# Nanobody mutations at the interface with YhbY

Target, the ribosome assembly RNA-binding protein YhbY from Pseudomonadota: MLQITSLQRRELRARAHGLNPVVSIAENGLTEAVLKEIDVCLKAHELIKIRVYGESRDDRIAYYEQICEQLAAAQVQHIGKLLVVYRPAPADAAAVNSEKGQKSRRSAPRKTKRSFQG

Starting nanobody (VHH): EVQLVESGGGLVQAGGFLRLSCELRGSISSLKLMAWFRQAPGKEREFVAGMTSSGYTREFVKGRFTISRDNAKSTVYLQMSSLKPEDTAIYFCARGDRDGVVKLEKYYDYWGRGTQVTVSS

Structure prediction before any mutation:
Amino acid sequence: MLQITSLQRRELRARAHGLNPVVSIAENGLTEAVLKEIDVCLKAHELIKIRVYGESRDDRIAYYEQICEQLAAAQVQHIGKLLVVYRPAPADAAAVNSEKGQKSRRSAPRKTKRSFQG
Amino acid sequence: EVQLVESGGGLVQAGGFLRLSCELRGSISSLKLMAWFRQAPGKEREFVAGMTSSGYTREFVKGRFTISRDNAKSTVYLQMSSLKPEDTAIYFCARGDRDGVVKLEKYYDYWGRGTQVTVSS
């Protein structure tokens, strides 16, 4: 599970306020397909809102814990039947592990990222 | 018919080890969603460890209990270490037909009869 500071959480809650849910968890629960959809949405948006159908708060708490553990994401806010989840690009994805004296402002080489395979 | 058969329970001293086994028998041989739950006398059944078919694992007793599987033997294991008297309970294996939330009993379609673990001080 990704750890974030209290300051980060507050800022993320403010950013999330106006978001519409992009993923739903329905009567079938937290299936493999739902987890994959959440992962795709986190890659695309970093900060997302998930709508959970059903009446059980215990279910929503369990979903939230497992989603964030399994996807290495942070819990931002659980309000009503909404779960707010955050996963930035890994801090060390810019992660040229800066070796001493070898630090360069290098992003991934763009011309080698030509992947169209679906 | 689908059955889960637990074994490996018994009496052990505090600080000891046990390895529980749960064999899936019958018409279904794929493990899918698997978990261990436990119930001490007079208490509600509680989640111990769970594992999805995709390999996600969760252990409630962090650092002491580990869930694993052997798909070729259709068997799930619970490796228990540093056992304490409060771990004394009947341990149940459970299987769900599809992945779901490992700690919620409602996702499990089949349950074993349980194996007793008793930890003496």
């Amino acid at each position: 599970m990704l750890q974030i500071t209290s300051l980060q959480r507050r800022e993320l809650r403010a950013r999330a306020h106006g978001l519409n849910p992009v993923v739903s968890i329905a009567e079938n629960g937290l299936t493999e397909a739902v987890l994959k959809e959440i992962d795709v949405c986190l890659k695309a948006h970093e900060l997302i809102k998930i709508r959970v159908y059903g009446e059980s708060r215990d279910d929503r708490i369990a979903y939230y814990e497992q989603i964030c553990e399994q996807l290495a994401a942070a819990q931002v806010q659980h309000i009503g039947k909404l779960l707010v989840v955050y996963r930035p690009a890994p801090a060390d994805a810019a992660a040229v592990n800066s070796e001493k004296g070898q630090k360069s402002r290098r992003s991934a080489p763009r011309k080698t990222k030509r992947s169209f395979q679906g | 018919e689908v059955q889960l058969v637990e074994s490996g329970g018994g009496l052990v001293q505090a600080g000891g080890f046990l390895r529980l086994s749960c064999e899936l028998r019958g018409s279904i041989s794929s493990l899918k969603l698997m978990a261990w739950f436990r119930q001490a006398p007079g208490k509600e059944r509680e989640f111990v460890a769970g594992m999805t078919s995709s390999g996600y694992t969760r252990e409630f007793v962090k650092g002491r209990f580990t869930i694993s599987r052997d798909n070729a033997k259709s068997t799930v294991y619970l490796q228990m270490s540093s056992l304490k008297p409060e771990d004394t309970a009947i341990y149940f294996c459970a299987r769900g037909d599809r992945d779901g939330v490992v700690k919620l009993e409602k996702y499990y379609d089949y349950w074993g009869r349980g194996t007793q673990v008793t930890v003496s001080s």

The site comprises a helical face of the target, from D58 to Q70, and the neighbouring loop E27–T31, followed by helical E32. Numbering is sequential along each chain, without an antibody scheme. All structures and outcomes are computed, and none is confirmed by experiment.

Initially, binder CDR2 meets target E65, Q66, E69 and Q70 through Y56 and R58, while CDR3 covers target L30, D59, A62, Y63, E65 and Q66. All mutations are in the binder, and each variant is compared with its parent sequence, the best design up to that point.

## 1. R58K

Following R58K in CDR2, the binder is predicted to bind more tightly. Lysine keeps arginine's packing on target E65 and its salt bridges with E65 and E69, while binder Y107 loses its packing on target Y63. Either cation suits these glutamates, and the contacts do not explain the gain. R58K is carried forward.

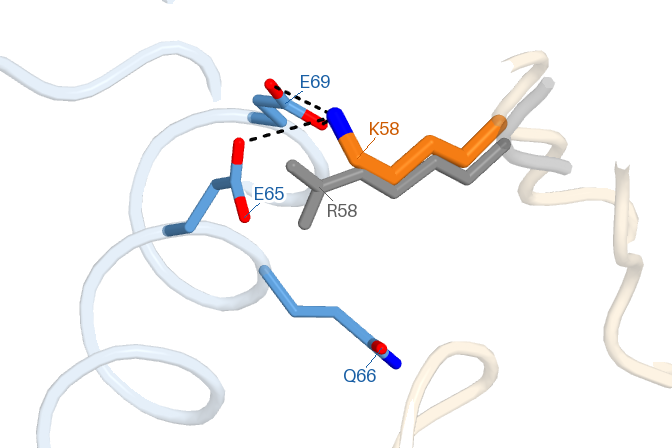
R58K beside target E65, Q66 and E69, with the old side chain gray, the new one orange and target residues blue. Dashes in these pictures mark polar contacts in a single prediction; the text counts only contacts that most of the models share.

## 2. G100M, V102F, K103Q

One would expect the G100M/V102F/K103Q variant to bind far more weakly than its parent. In the parent's CDR3, the backbones of G100 and V102 hydrogen-bond to target Q66, and K103 pairs with target E65. The variant has no reliable placement on the target. Added bulk and lost charge are both plausible causes.

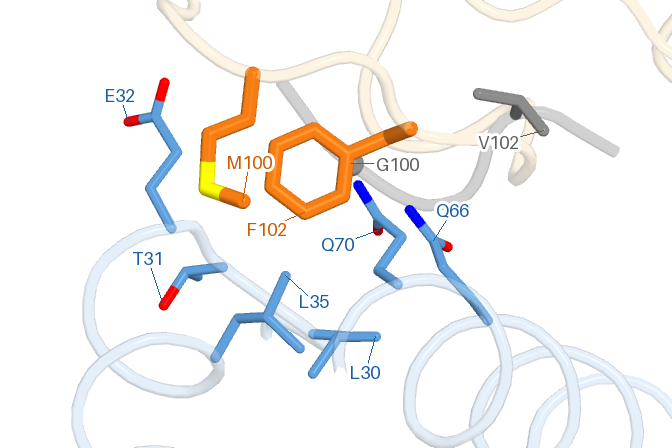
G100M and V102F with target L30, T31, E32, L35, Q66 and Q70.

## 3. G100N

The predicted effect of G100N on target engagement is a large reduction. The parent's glycine bonds to target Q66 through its backbone, whereas the variant has no dependable binding arrangement. Asparagine may be hard to accommodate among its present neighbours, but no contacts are available to show why.

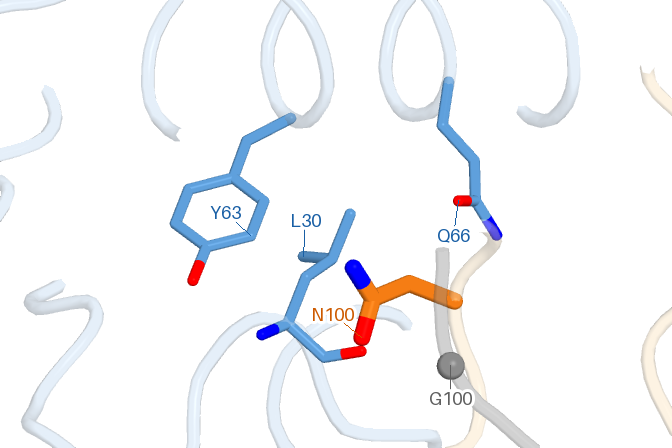
G100N with target L30, Y63 and Q66.

## 4. G100F, L104M, Y107E

Together, G100F, L104M and Y107E are modelled as strongly affinity-reducing. In the parent, G100 bonds to target Q66, L104 packs on D59 and A62, and Y107 only grazes N28–L30 and Y63. No convincing complex emerges, and the three CDR3 mutations cannot be assessed separately.

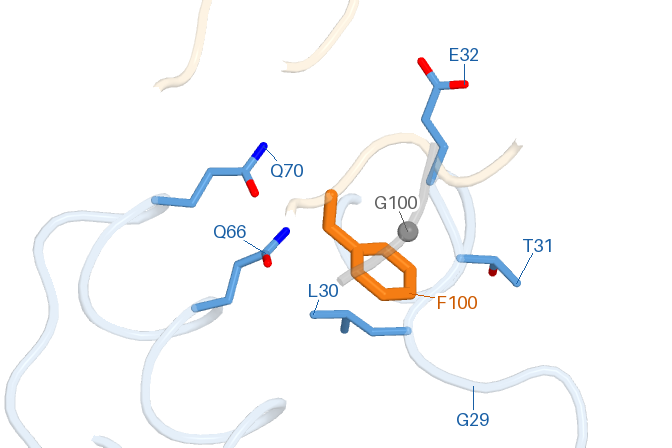
G100F, laid onto the parent's pose, with target G29, L30, T31, E32, Q66 and Q70.

## 5. Y107K

With Y107K, the binder should, by prediction, bind about as tightly as its parent. Tyrosine brushes target N28, G29, L30 and Y63, and lysine brushes only N28 and G29. Such marginal contacts probably contribute little in this parent sequence, which is retained.

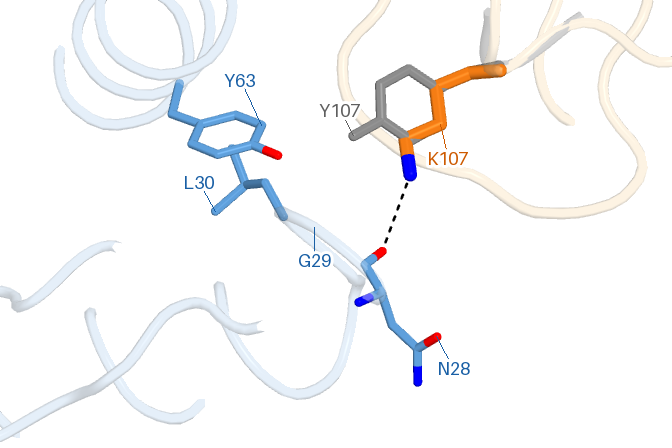
Y107K with target N28, G29, L30 and Y63.

## 6. L104N

The L104N variant is expected to bind much more weakly. Leucine packs on target D59 and A62, and asparagine trades this for a hydrogen bond to D59. The bond apparently cannot replace nonpolar coverage of the helix, where the methyl group of A62 offers nothing to an amide.

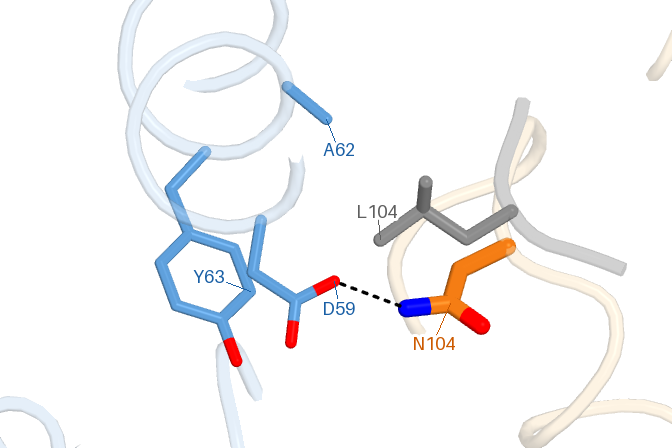
L104N with target D59, A62 and Y63.

## 7. S54Y, V101I, V102D

Computed target engagement falls sharply with S54Y, V101I and V102D. In the parent, CDR2 residue S54 hydrogen-bonds to target Q70, V101 packs on L30, A62 and Y63, and the V102 backbone bonds to Q66. The variant's position on the target is unresolved. Two side chains grow and a carboxylate is added near an acidic surface, any of which could contribute.

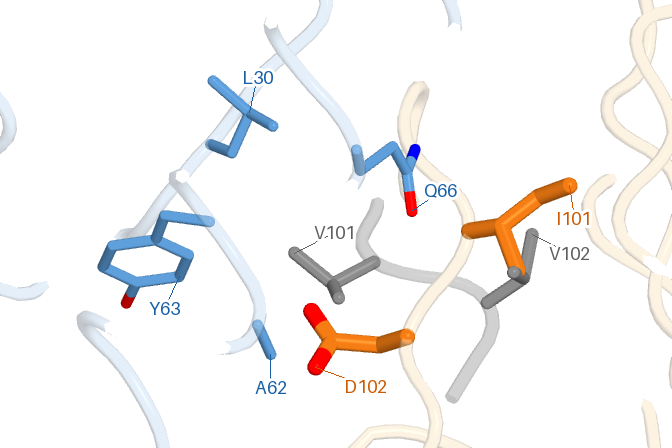
V101I and V102D, laid onto the parent's pose, with target L30, A62, Y63 and Q66.

## 8. K58L

K58L is predicted to be strongly affinity-reducing. Lysine packs on target E65 and forms salt bridges with E65 and E69, whereas leucine makes no persistent target contact. A new hydrogen bond from binder R98 to target N28 does not compensate. Positive charge thus appears to be what matters at binder position 58.

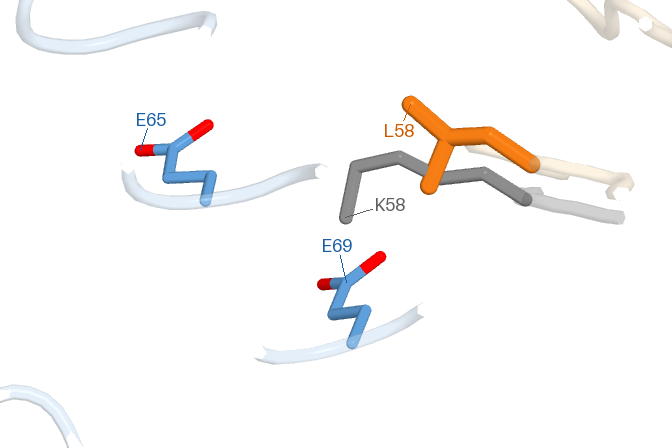
K58L with target E65 and E69.

## 9. S54Y

Following S54Y alone, the binder is predicted to bind less tightly. Serine's hydrogen bond to target Q70 gives way to ring packing on E32, L35 and Q70, suggesting that a small polar contact is worth more here than extra surface. The loss is milder than in variant 7, so V101I, V102D or both probably added to that one.

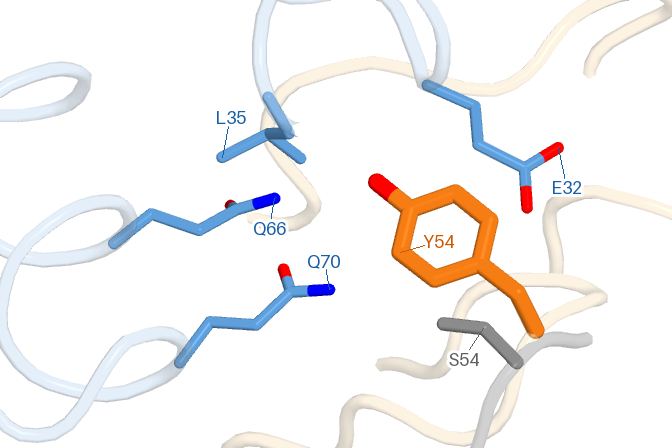
S54Y with target E32, L35, Q66 and Q70.

## 10. K32Y, V101T, K103R

One would expect the K32Y/V101T/K103R variant to bind more tightly than its parent. Binder position 32, in CDR1, has no stable target contact before or after. T101 keeps valine's packing on target A62 and Y63 but releases L30. R103 keeps the salt bridge with target E65, adds one with D58 and packs on A62. Arginine's longer reach and broad charged group could explain the gain, although no mutation is isolated. All three are carried forward.

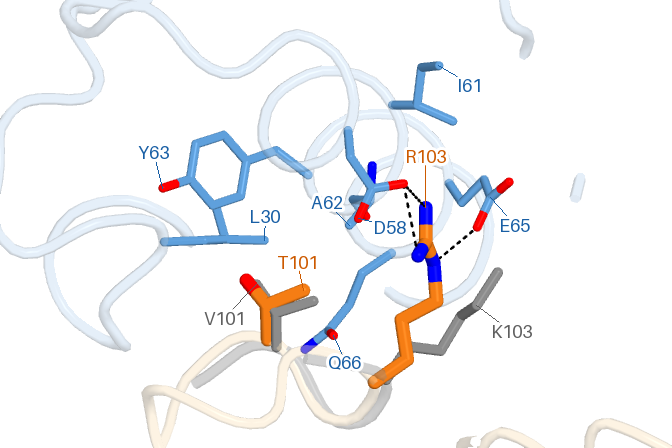
V101T and K103R with target L30, D58, I61, A62, Y63, E65 and Q66.

## 11. G100N

In the updated parent sequence, the predicted effect of G100N on target engagement is a large improvement. Asparagine keeps the backbone bond to target Q66, hydrogen-bonds to the backbone of N28 and L30, and packs on L30. Binder Y107 also gains packing on target N28. An amide is well suited to the exposed peptide groups of a loop.

The same mutation was strongly unfavorable in variant 3, so its effect depends on the three mutations acquired since. Possibly the release of target L30 by binder T101 makes room for asparagine. G100N is carried forward.

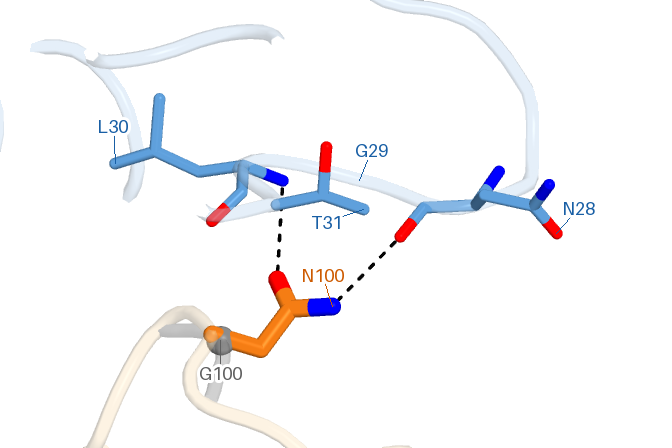
G100N with target N28, G29, L30 and T31.

## 12. Y56L

Y56L, in CDR2, is modelled as strongly affinity-reducing. Tyrosine packs on target Q66, E69 and Q70 and hydrogen-bonds to E69. Leucine retains only the packing on Q66 and Q70, and binder S54 loses its bond to Q70. This polar stretch of helix seems to favor a broad ring with a hydrogen-bonding tip.

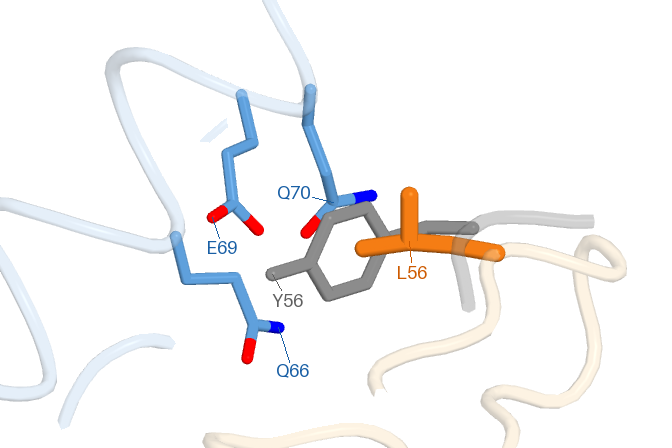
Y56L with target Q66, E69 and Q70.

## 13. Y56E

With Y56E, the binder is predicted to bind far less tightly. Tyrosine's contacts with target Q66, E69 and Q70 have no trustworthy counterpart in the variant. Glutamate lacks the ring and would bring negative charge close to E69, both likely disadvantages.

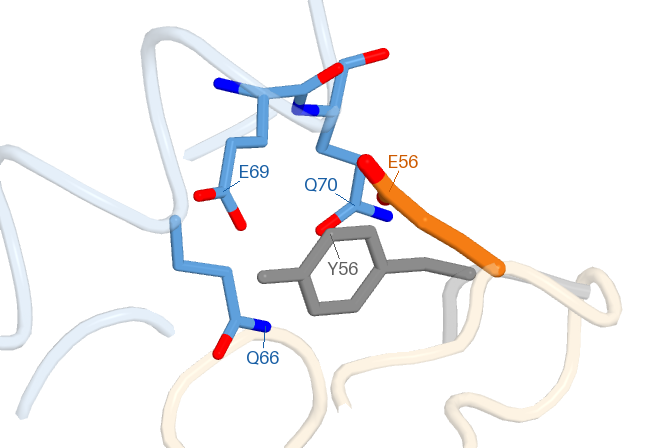
Y56E, laid onto the parent's pose, with target Q66, E69 and Q70.

## 14. T101Y

The T101Y variant is expected to bind far more weakly. Threonine packs on target A62 and Y63, whereas the tyrosine variant cannot be positioned with confidence. Since valine and threonine both fit, the space against the helix is probably too small for an aromatic ring.

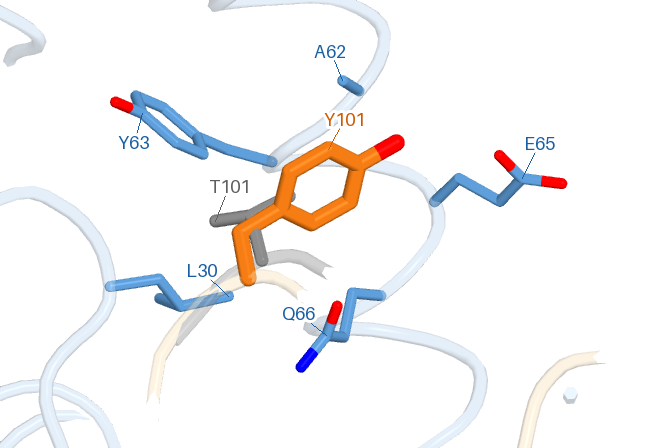
T101Y with target L30, A62, Y63, E65 and Q66.

## 15. T52E, Y56G, D99R

Predicted target engagement is greatly reduced by T52E, Y56G and D99R. In the parent, T52 skims target Q66 and Q70, Y56 lies across the helix, and D99 sits near the like-charged target E32. The variant yields no reliable complex. Losing Y56 is a plausible cause given variants 12 and 13, and any benefit from reversing the charge at 99 is hidden.

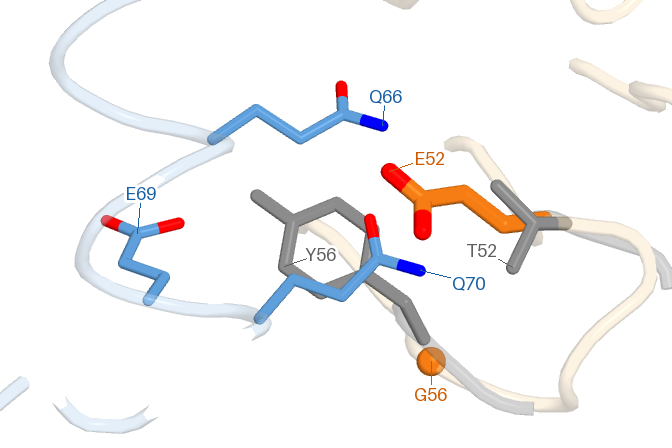
Y56G and T52E, laid onto the parent's pose, with target Q66, E69 and Q70.

## 16. K58S, R103P, Y107I

The combination of K58S, R103P and Y107I is computed to be strongly affinity-reducing. It removes the salt bridges to target D58, E65 and E69, along with tyrosine's packing on N28 and G29 and its bond to Y63. The binder adopts a different pose: S58 bonds to the backbone of target K36 and packs on V40, P103 grazes N20, and I107 packs on V22–S24. Losing both cations may release the original site, though the mutations are not separated.

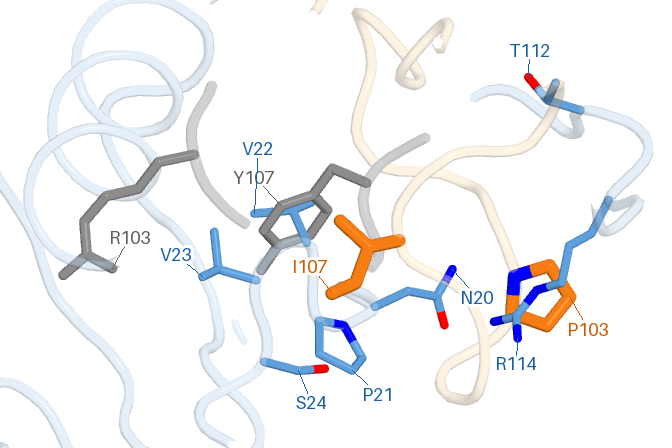
Y107I and R103P, with the parent laid onto the variant's pose, near target N20–S24, T112 and R114.

## Final design and interface preferences

The best design overall is variant 11, carrying K32Y, R58K, G100N, V101T and K103R. Its interface is modelled with confidence, and it is predicted to bind far more tightly than the starting nanobody.

Final sequence: EVQLVESGGGLVQAGGFLRLSCELRGSISSLYLMAWFRQAPGKEREFVAGMTSSGYTKEFVKGRFTISRDNAKSTVYLQMSSLKPEDTAIYFCARGDRDNTVRLEKYYDYWGRGTQVTVSS

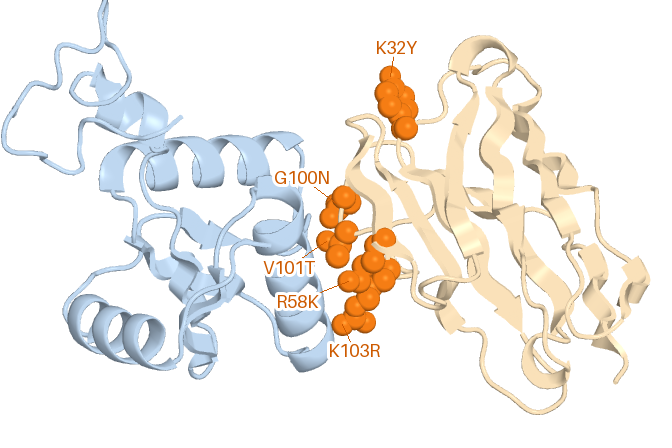
The final complex, with the target pale blue, the binder pale orange and side chains that differ from the start as orange spheres.

The predictions favor cations along the target's acidic helix: binder K58 against E65 and E69, and R103 against D58 and E65. Binder K106 pairs with target D59 but is never varied. In CDR2, they favor tyrosine at 56, spanning target Q66, E69 and Q70, and a small hydrogen-bonding serine at 54 beside Q70.

In CDR3, the preferred arrangement has a compact residue at 101 and nonpolar leucine at 104 over target A62 and Y63, with the backbones of 100 and 102 bonded to Q66. Asparagine at 100 secures the target's N28–L30 loop, but is favored only in the background containing Y32, T101 and R103. Binder position 107 accepts lysine in an earlier parent, although its tyrosine makes firmer contacts in the final design.

The changes to avoid, by these predictions, are removing the charge at binder position 58, replacing Y56 with an aliphatic or acidic residue, introducing a bulky ring at 54 or 101, and exchanging the packing of L104 for a polar contact.